# Editing a minibinder against a TnsA endonuclease domain protein

The target is a TnsA endonuclease N-terminal domain-containing protein from Roseobacteraceae.

Target sequence: MTLKTESHLEGACHYVAMADPNVVHIWDQPKPVKYYEWDGRKAEYTADALIEYRSGFKILVETKPSAIAIKRQTELKLTRVAEFVPADFANQVTLFTEKSCPKWLVADARRLHEFQKHPDPEADDAIREVIDRLSGTTTLGALAGKTDLAGRGFRAAFRAVFRGEIQRTNAGSLTVSSSVFKAEAAA

Starting minibinder: DDASEDVELALEALYEFLRLLGLPPSPEAKEKLEAFARRAADDDDDDDDDDDVRVVPFTFDFSSADDPDDKMTITIYLIMRPGGVLPLTLEFDS

Here is the predicted structure of the unmutated complex.
């Protein structure tokens, strides 16, 4: 159970990071950080991921089920490790547990990955044109329908949400009934 | 100030994540978080002789505009230490 849950969390972290338009790079095997335990012993720490944002900000991510993290005092350990992370390697050390991301977001991130497997520039251009003419709020399904590309239009609209080109109004699974509105152009 | 810059970058990453969830922070919530994070970084800026790790929770309640009983609580833990920021940990509770 615990090992299966930990493996699931690493996958969830990767899918969510891949779905974030501001993430530009993910390393799933970052170099170890050499540090000293509080008793002075030399140790090494290897994060489960290193994530780089477009701004240049980088985070080291430890994935662990929350109950195990409490039992093992993982947050306290990570505060010690963070003292030794070189500034040019990462800016932050973060714990990712099953509480760190809603299940519906992980599911949407996995769907996005599926929808990105085959590039579709025609559909992406079509959805951008629809978005450019949008005023006010509509549903994702209605937005996609204006492309007249059936499922290709929906997949393009879905991708556009995760590119930040159109925004959802409410949390939850992203479906044809989800309300969306045009993102600010200057961003 | 590297510590202040790291806090701002961490908050930008947080805000981007919240927008992805459909939960953009209000201007008031952003001001509170930014003001607090700025003060915590400044308190640690020139003094590293304390045992300096502080964990500060911020809790935000979100509800659907259509149904105030449909609530989500997000708790943000900022861990402040001299010369830097900090595991940033989120907990979602509904």
């Amino acid at each position: 159970m615990t090992l299966k849950t930990e493996s699931h969390l690493e996958g969830a972290c990767h899918y969510v990071a891949m779905a974030d338009p501001n993430v530009v790079h993910i390393w799933d095997q970052p170099k170890p950080v050499k540090y000293y335990e509080w008793d002075g012993r030399k140790a090494e720490y290897t994060a489960d991921a290193l994530i780089e944002y477009r701004s240049g900000f980088k985070i080291l991510v430890e994935t662990k089920p929350s109950a195990i993290a409490i039992k093992r005092q993982t947050e306290l350990k990570l505060t010690r490790v963070a003292e030794f992370v070189p500034a040019d390697f990462a800016n932050q050390v973060t714990l990712f547990t099953e509480k760190s991301c809603p299940k519906w977001l992980v599911a949407d991130a996995r769907r996005l990955h599926e929808f990105q497997k085959h590039p579709d520039p025609e559909a992406d251009d079509a959805i951008r044109e629809v978005i450019d003419r949008l005023s006010g709020t509509t549903t994702l399904g209605a937005l996609a329908g204006k492309t007249d590309l059936a499922g290709r239009g929906f997949r393009a609209a879905f991708r556009a949400v995760f590119r930040g080109e159109i925004q959802r109004t409410n949390a939850g699974s992203l479906t044809v009934s989800s309300s969306v509105f045009k993102a600010e152009a200057a961003a | 100030d590297d510590a202040s810059e790291d806090v701002e970058l961490a908050l930008e990453a947080l805000y981007e994540f919240l927008r992805l969830l459909g939960l953009p922070p209000s201007p008031e919530a952003k001001e509170k978080l930014e003001a607090f994070a700025r003060r915590a970084a400044d308190d640690d800026d020139d003094d590293d002789d304390d045992d300096d790790v502080r964990v500060v929770p911020f809790t935000f309640d979100f509800s659907s505009a259509d149904d105030p009983d449909d609530k989500m609580t997000i708790t943000i833990y900022l861990i402040m230490r001299p010369g830097g920021v900090l595991p940033l940990t989120l907990e979602f509770d509904s």

All structures and outcomes here are computed predictions, and none has been tested in the lab.

## The binder's loops, last strand and first helix

How does the R81G/F92Q variant compare with the starting design in predicted affinity?

Result: It falls far short. In the starting design, binder R81 hydrogen-bonds to the backbone of target A82. Binder F92, in the third strand, makes a backbone hydrogen bond with target K99 and rests against S100, C101 and P102. The variant cannot be placed confidently. Losing either the arginine or the aromatic ring could be responsible.

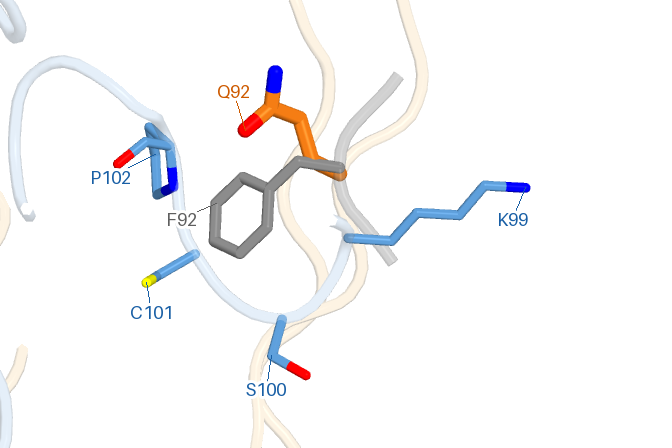
F92Q beside target K99, S100, C101 and P102, with the old side chain gray, the new one orange and target residues blue. Throughout, dashed lines are the polar contacts of just the one model drawn; some don't hold up in repeat predictions, and the text doesn't count them.

Is E16I a neutral change for predicted binding?

Result: No, it is detrimental. Binder E16, on the first helix, touches target N22 and hydrogen-bonds to it. Isoleucine's side chain cannot make that bond, which may contribute, though the variant has no reliable pose to inspect.

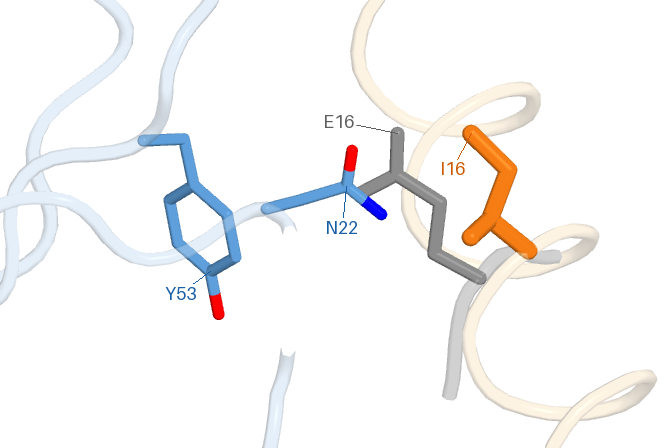
E16I with target N22 and Y53.

Is predicted binding preserved, improved or reduced by S64N?

Result: Greatly improved. In a binder loop, S64 only grazes target N170, while the longer asparagine settles against it. Binder D6 also gains contact with target F57, and binder R19 with target Q167. The extra reach may help seat the whole binder. This variant becomes the parent sequence.

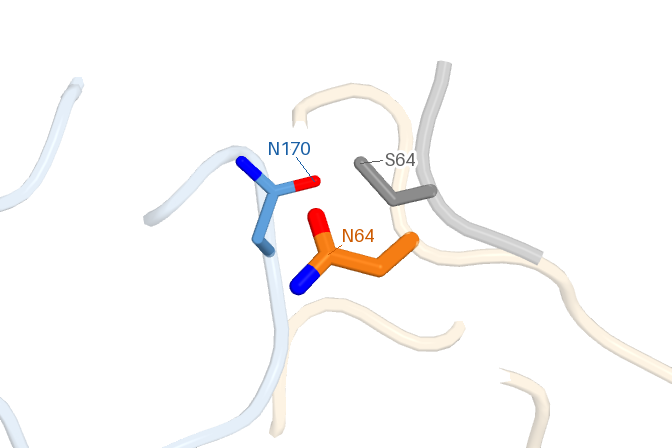
S64N next to target N170.

## The approach to the third strand

Would you expect D67N with V85A to destabilise the complex?

Result: Yes, it is likely destabilised. Binder loop position 67 has no lasting target contact before or after. Binder V85 has none either, but A85 forms a backbone hydrogen bond with target A82 and touches N91 and Q92. Meanwhile, binder P87 stops packing against target Q92.

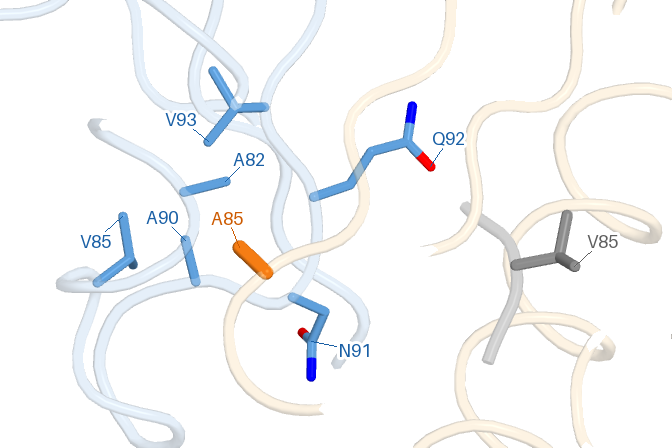
V85A near target A82, N91 and Q92, with the old binder overlaid on the new pose.

Does V85A alone favour or disfavour binding?

Result: It is predicted to disfavour binding. Binder A85 again meets target A82, and the adjoining strand rearranges. Binder L88 loses its backbone bond with target L95 and its contact with E75, bonding to T94 instead. Binder E91 comes close to the like-charged target E75. The new loop contacts seem to come at the expense of the strand pairing.

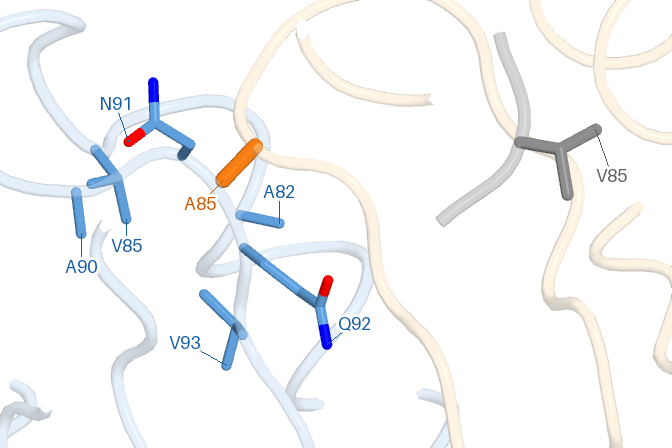
V85A among target A82, V85, N91 and Q92, with the old binder superimposed on the new pose.

How does V85A with T89S compare with the parent sequence in predicted affinity?

Result: It far outperforms it. This time binder A85 makes no stable contact with the target. In the third strand, binder S89 still lies against target L95, though without the hydrogen bond T89 made to that residue's backbone. Binder P87 again stops packing against target Q92.

Since V85A alone loses ground, T89S makes the difference in this pairing. The smaller serine may let the strand sit more comfortably, but the contacts offer no clear explanation. Both edits join S64N in the parent sequence.

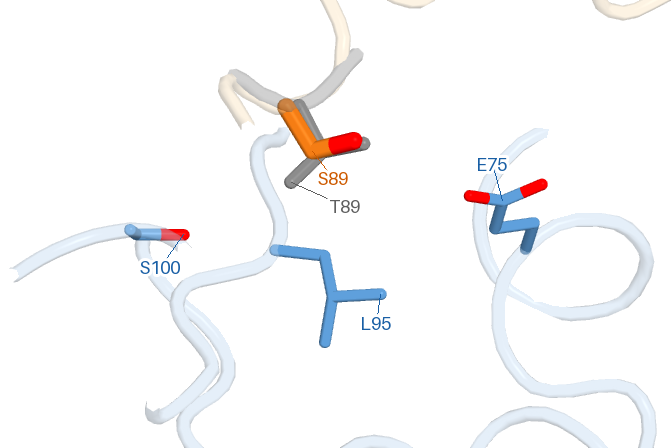
T89S with target E75, L95 and S100.

## The first helix and the start of the third strand

Is A10M neutral for predicted binding?

Result: No, it is detrimental. Binder A10, on the first helix, sits against target F57. Methionine keeps that contact and reaches target I59 as well, and a few contacts appear elsewhere. These additions do not explain the decline, although a long, flexible side chain may be costly to accommodate here.

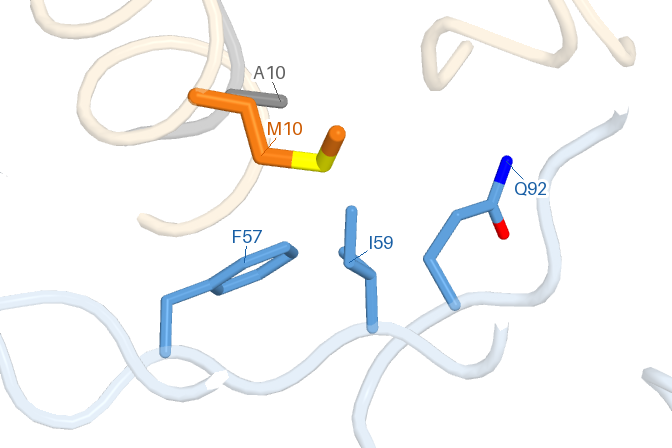
A10M facing target F57, I59 and Q92.

Does L86A preserve, improve or reduce predicted binding?

Result: It sharply reduces it. Binder L86, in the third strand, only brushes target N91 and Q92. With alanine, the binder shifts and this position lands on target T94. Some contacts form, but binder F17, V53 and N64 part from target V16, T79 and N170, respectively. Leucine may therefore help position the strand despite touching little of the target.

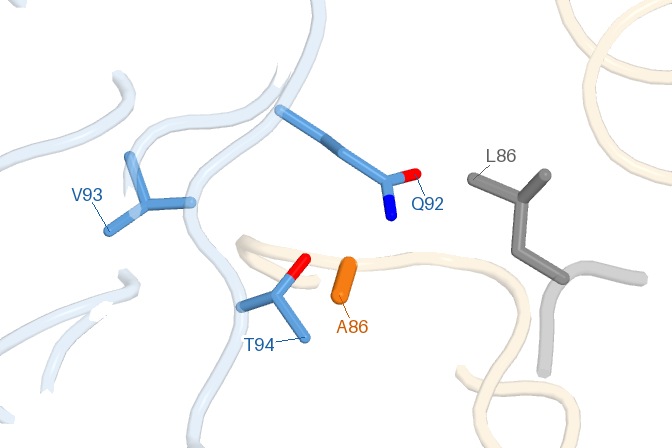
L86A near target Q92, V93 and T94, with the old binder overlaid on the new pose.

Would you expect E16S with P87V to destabilise the complex?

Result: Yes, destabilisation is likely. Binder E16 by now hardly reaches target N22, whereas S16 hydrogen-bonds to both D20 and N22. Binder P87 has a backbone hydrogen bond to target Q92, while V87 lies against T79 instead. Binder R19 also leaves target Q167, and binder L88 leaves target E75. The new hydrogen bonds apparently fail to compensate, but neither edit can be blamed individually.

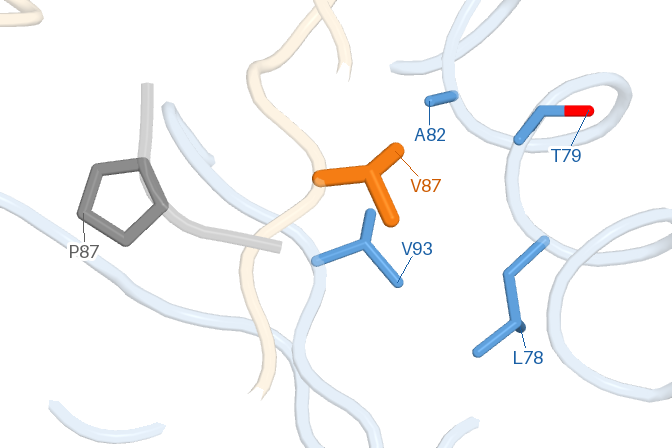
P87V with target L78, T79, A82 and V93, with the old binder superimposed on the new pose.

Does L21N favour or disfavour binding?

Result: It strongly disfavours predicted binding. Binder L21, on the first helix, nestles against target W104 and L105. With asparagine, no dependable pose emerges. A polar amide is probably a poor substitute on this hydrophobic patch, where it would give up water with little in return.

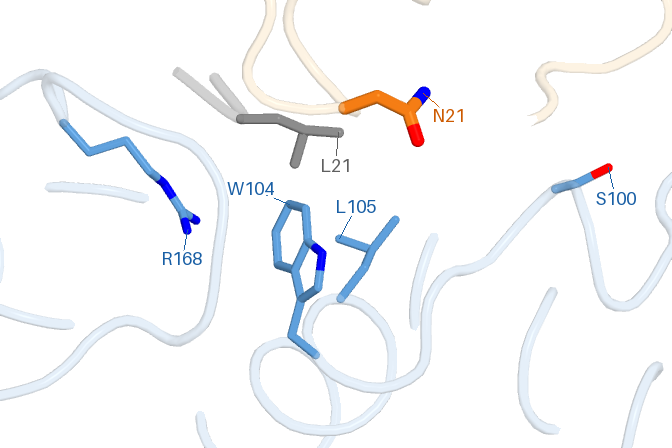
L21N near target S100, W104, L105 and R168, with the variant overlaid on the parent's pose.

## Across the helices, loops and paired strand

How does K30R compare with the parent sequence in predicted affinity?

Result: The two match closely. Position 30 lies on the binder's second helix, and neither lysine nor arginine keeps contact with the target. The edit also preserves the positive charge, so little change is plausible. The parent sequence keeps K30.

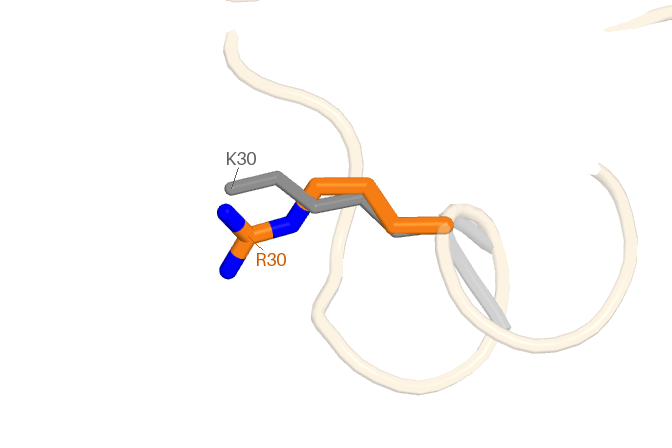
K30R, with no target residue near enough to show.

Is P87G a neutral change for predicted binding?

Result: No, it is highly detrimental. The backbone hydrogen bond from binder P87 to target Q92 gives way to a glancing contact. Binder R81 finds target T79 and V93, but binder N64, I79 and L88 lose their contacts with target N170, T79 and E75, respectively. Proline restricts the backbone, and both variants that replace it lose the Q92 bond, suggesting that its rigidity holds the strand in place.

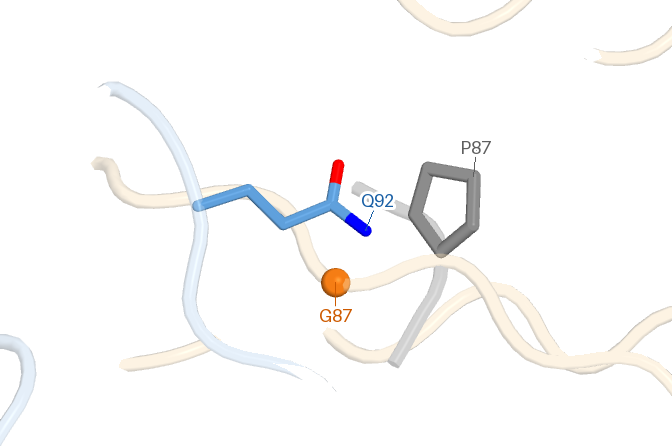
P87G beside target Q92.

Is predicted binding preserved, improved or reduced by D66K?

Result: Preserved. Binder loop residue D66 just skims target N170, and lysine has no persistent target contact. Nearby, binder N64 loses its contact with N170 at no evident cost, so that contact alone may not explain the benefit of S64N. The parent sequence keeps D66.

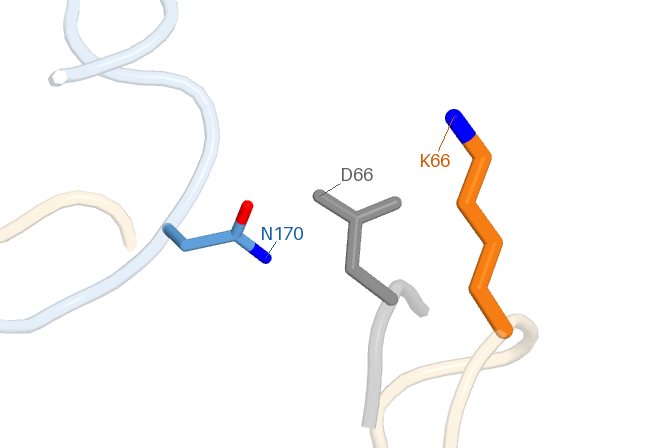
D66K near target N170.

Would you expect D6F to destabilise the complex?

Result: Yes, probably severely. Early in the first helix, binder D6 touches target F57 and N91 and hydrogen-bonds to N91. Phenylalanine touches both but cannot supply the bond, and binder L88 loses contact with target L78. Despite the neighbouring aromatic ring, this site seems to suit a small polar side chain.

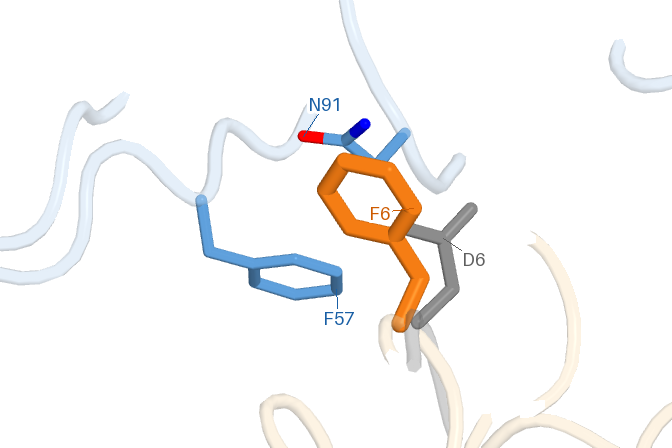
D6F with target F57 and N91.

Does L88F favour or disfavour binding?

Result: It is predicted to disfavour binding strongly. Binder L88 fits against target E75, L78 and T94 while its backbone pairs with L95. The phenylalanine variant has no trustworthy pose. Both residues are hydrophobic, so shape is the likelier problem: a broad, rigid ring may not fit while the backbones stay paired.

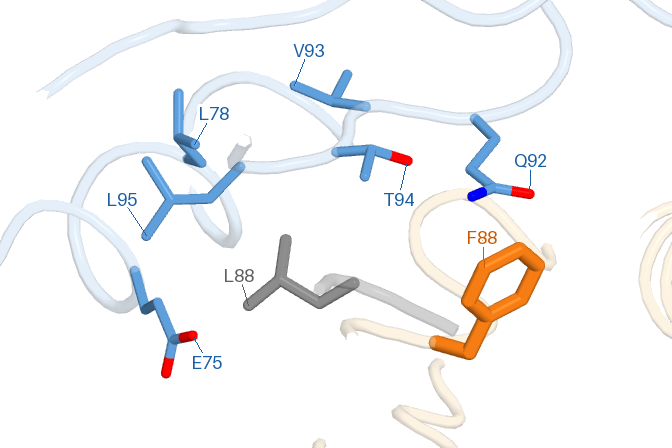
L88F among target E75, L78, T94 and L95.

How does D70S compare with the parent sequence in predicted affinity?

Result: It comes out about level. Neither aspartate nor serine at this binder loop position stays in contact with the target. Binder N64 gains a hydrogen bond to the backbone of target A171, without a discernible benefit. The edit is not carried forward.

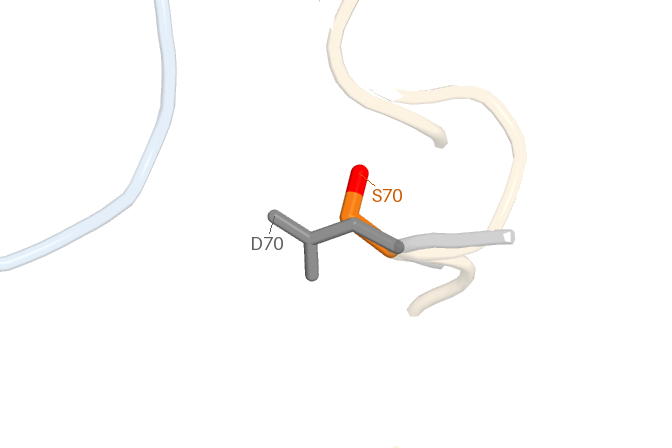
D70S, with no target residue close enough to draw.

## What this target wants from a binder

The best design carries S64N, V85A and T89S. It is predicted to bind far better than the starting design, with a confidently modelled interface.

Final sequence: DDASEDVELALEALYEFLRLLGLPPSPEAKEKLEAFARRAADDDDDDDDDDDVRVVPFTFDFSNADDPDDKMTITIYLIMRPGGALPLSLEFDS

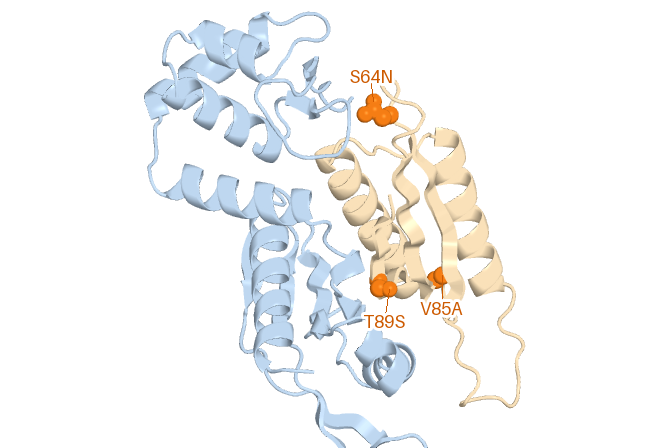
The final complex, with the target pale blue, the binder pale orange and the side chains changed from the start as orange spheres.

The predictions favour a binder strand running from target Q92 to P102, held by backbone hydrogen bonds from binder P87, L88, L90 and F92. They favour leucine at 86, rigid proline at 87, leucine over a larger ring at 88, and serine at 89 together with alanine at 85. Binder F92 covers target S100 and P102, though it is never edited alone.

On the binder's first helix, the models prefer polar D6 beside target N91, small A10 against F57, and hydrophobic L21 on W104 and L105. Binder F17 and L20 add nonpolar packing, and R19 hydrogen-bonds to target Q167. In the loop facing target N170, asparagine is favoured over serine at binder position 64, while positions 30, 66 and 70 tolerate the substitutions tried.

The predictions argue against extra bulk at binder positions 6, 10 and 88, a polar residue at 21, isoleucine at 16, and trimming or loosening the strand at 86 and 87. New contacts count for little in these models when they displace the existing strand pairing.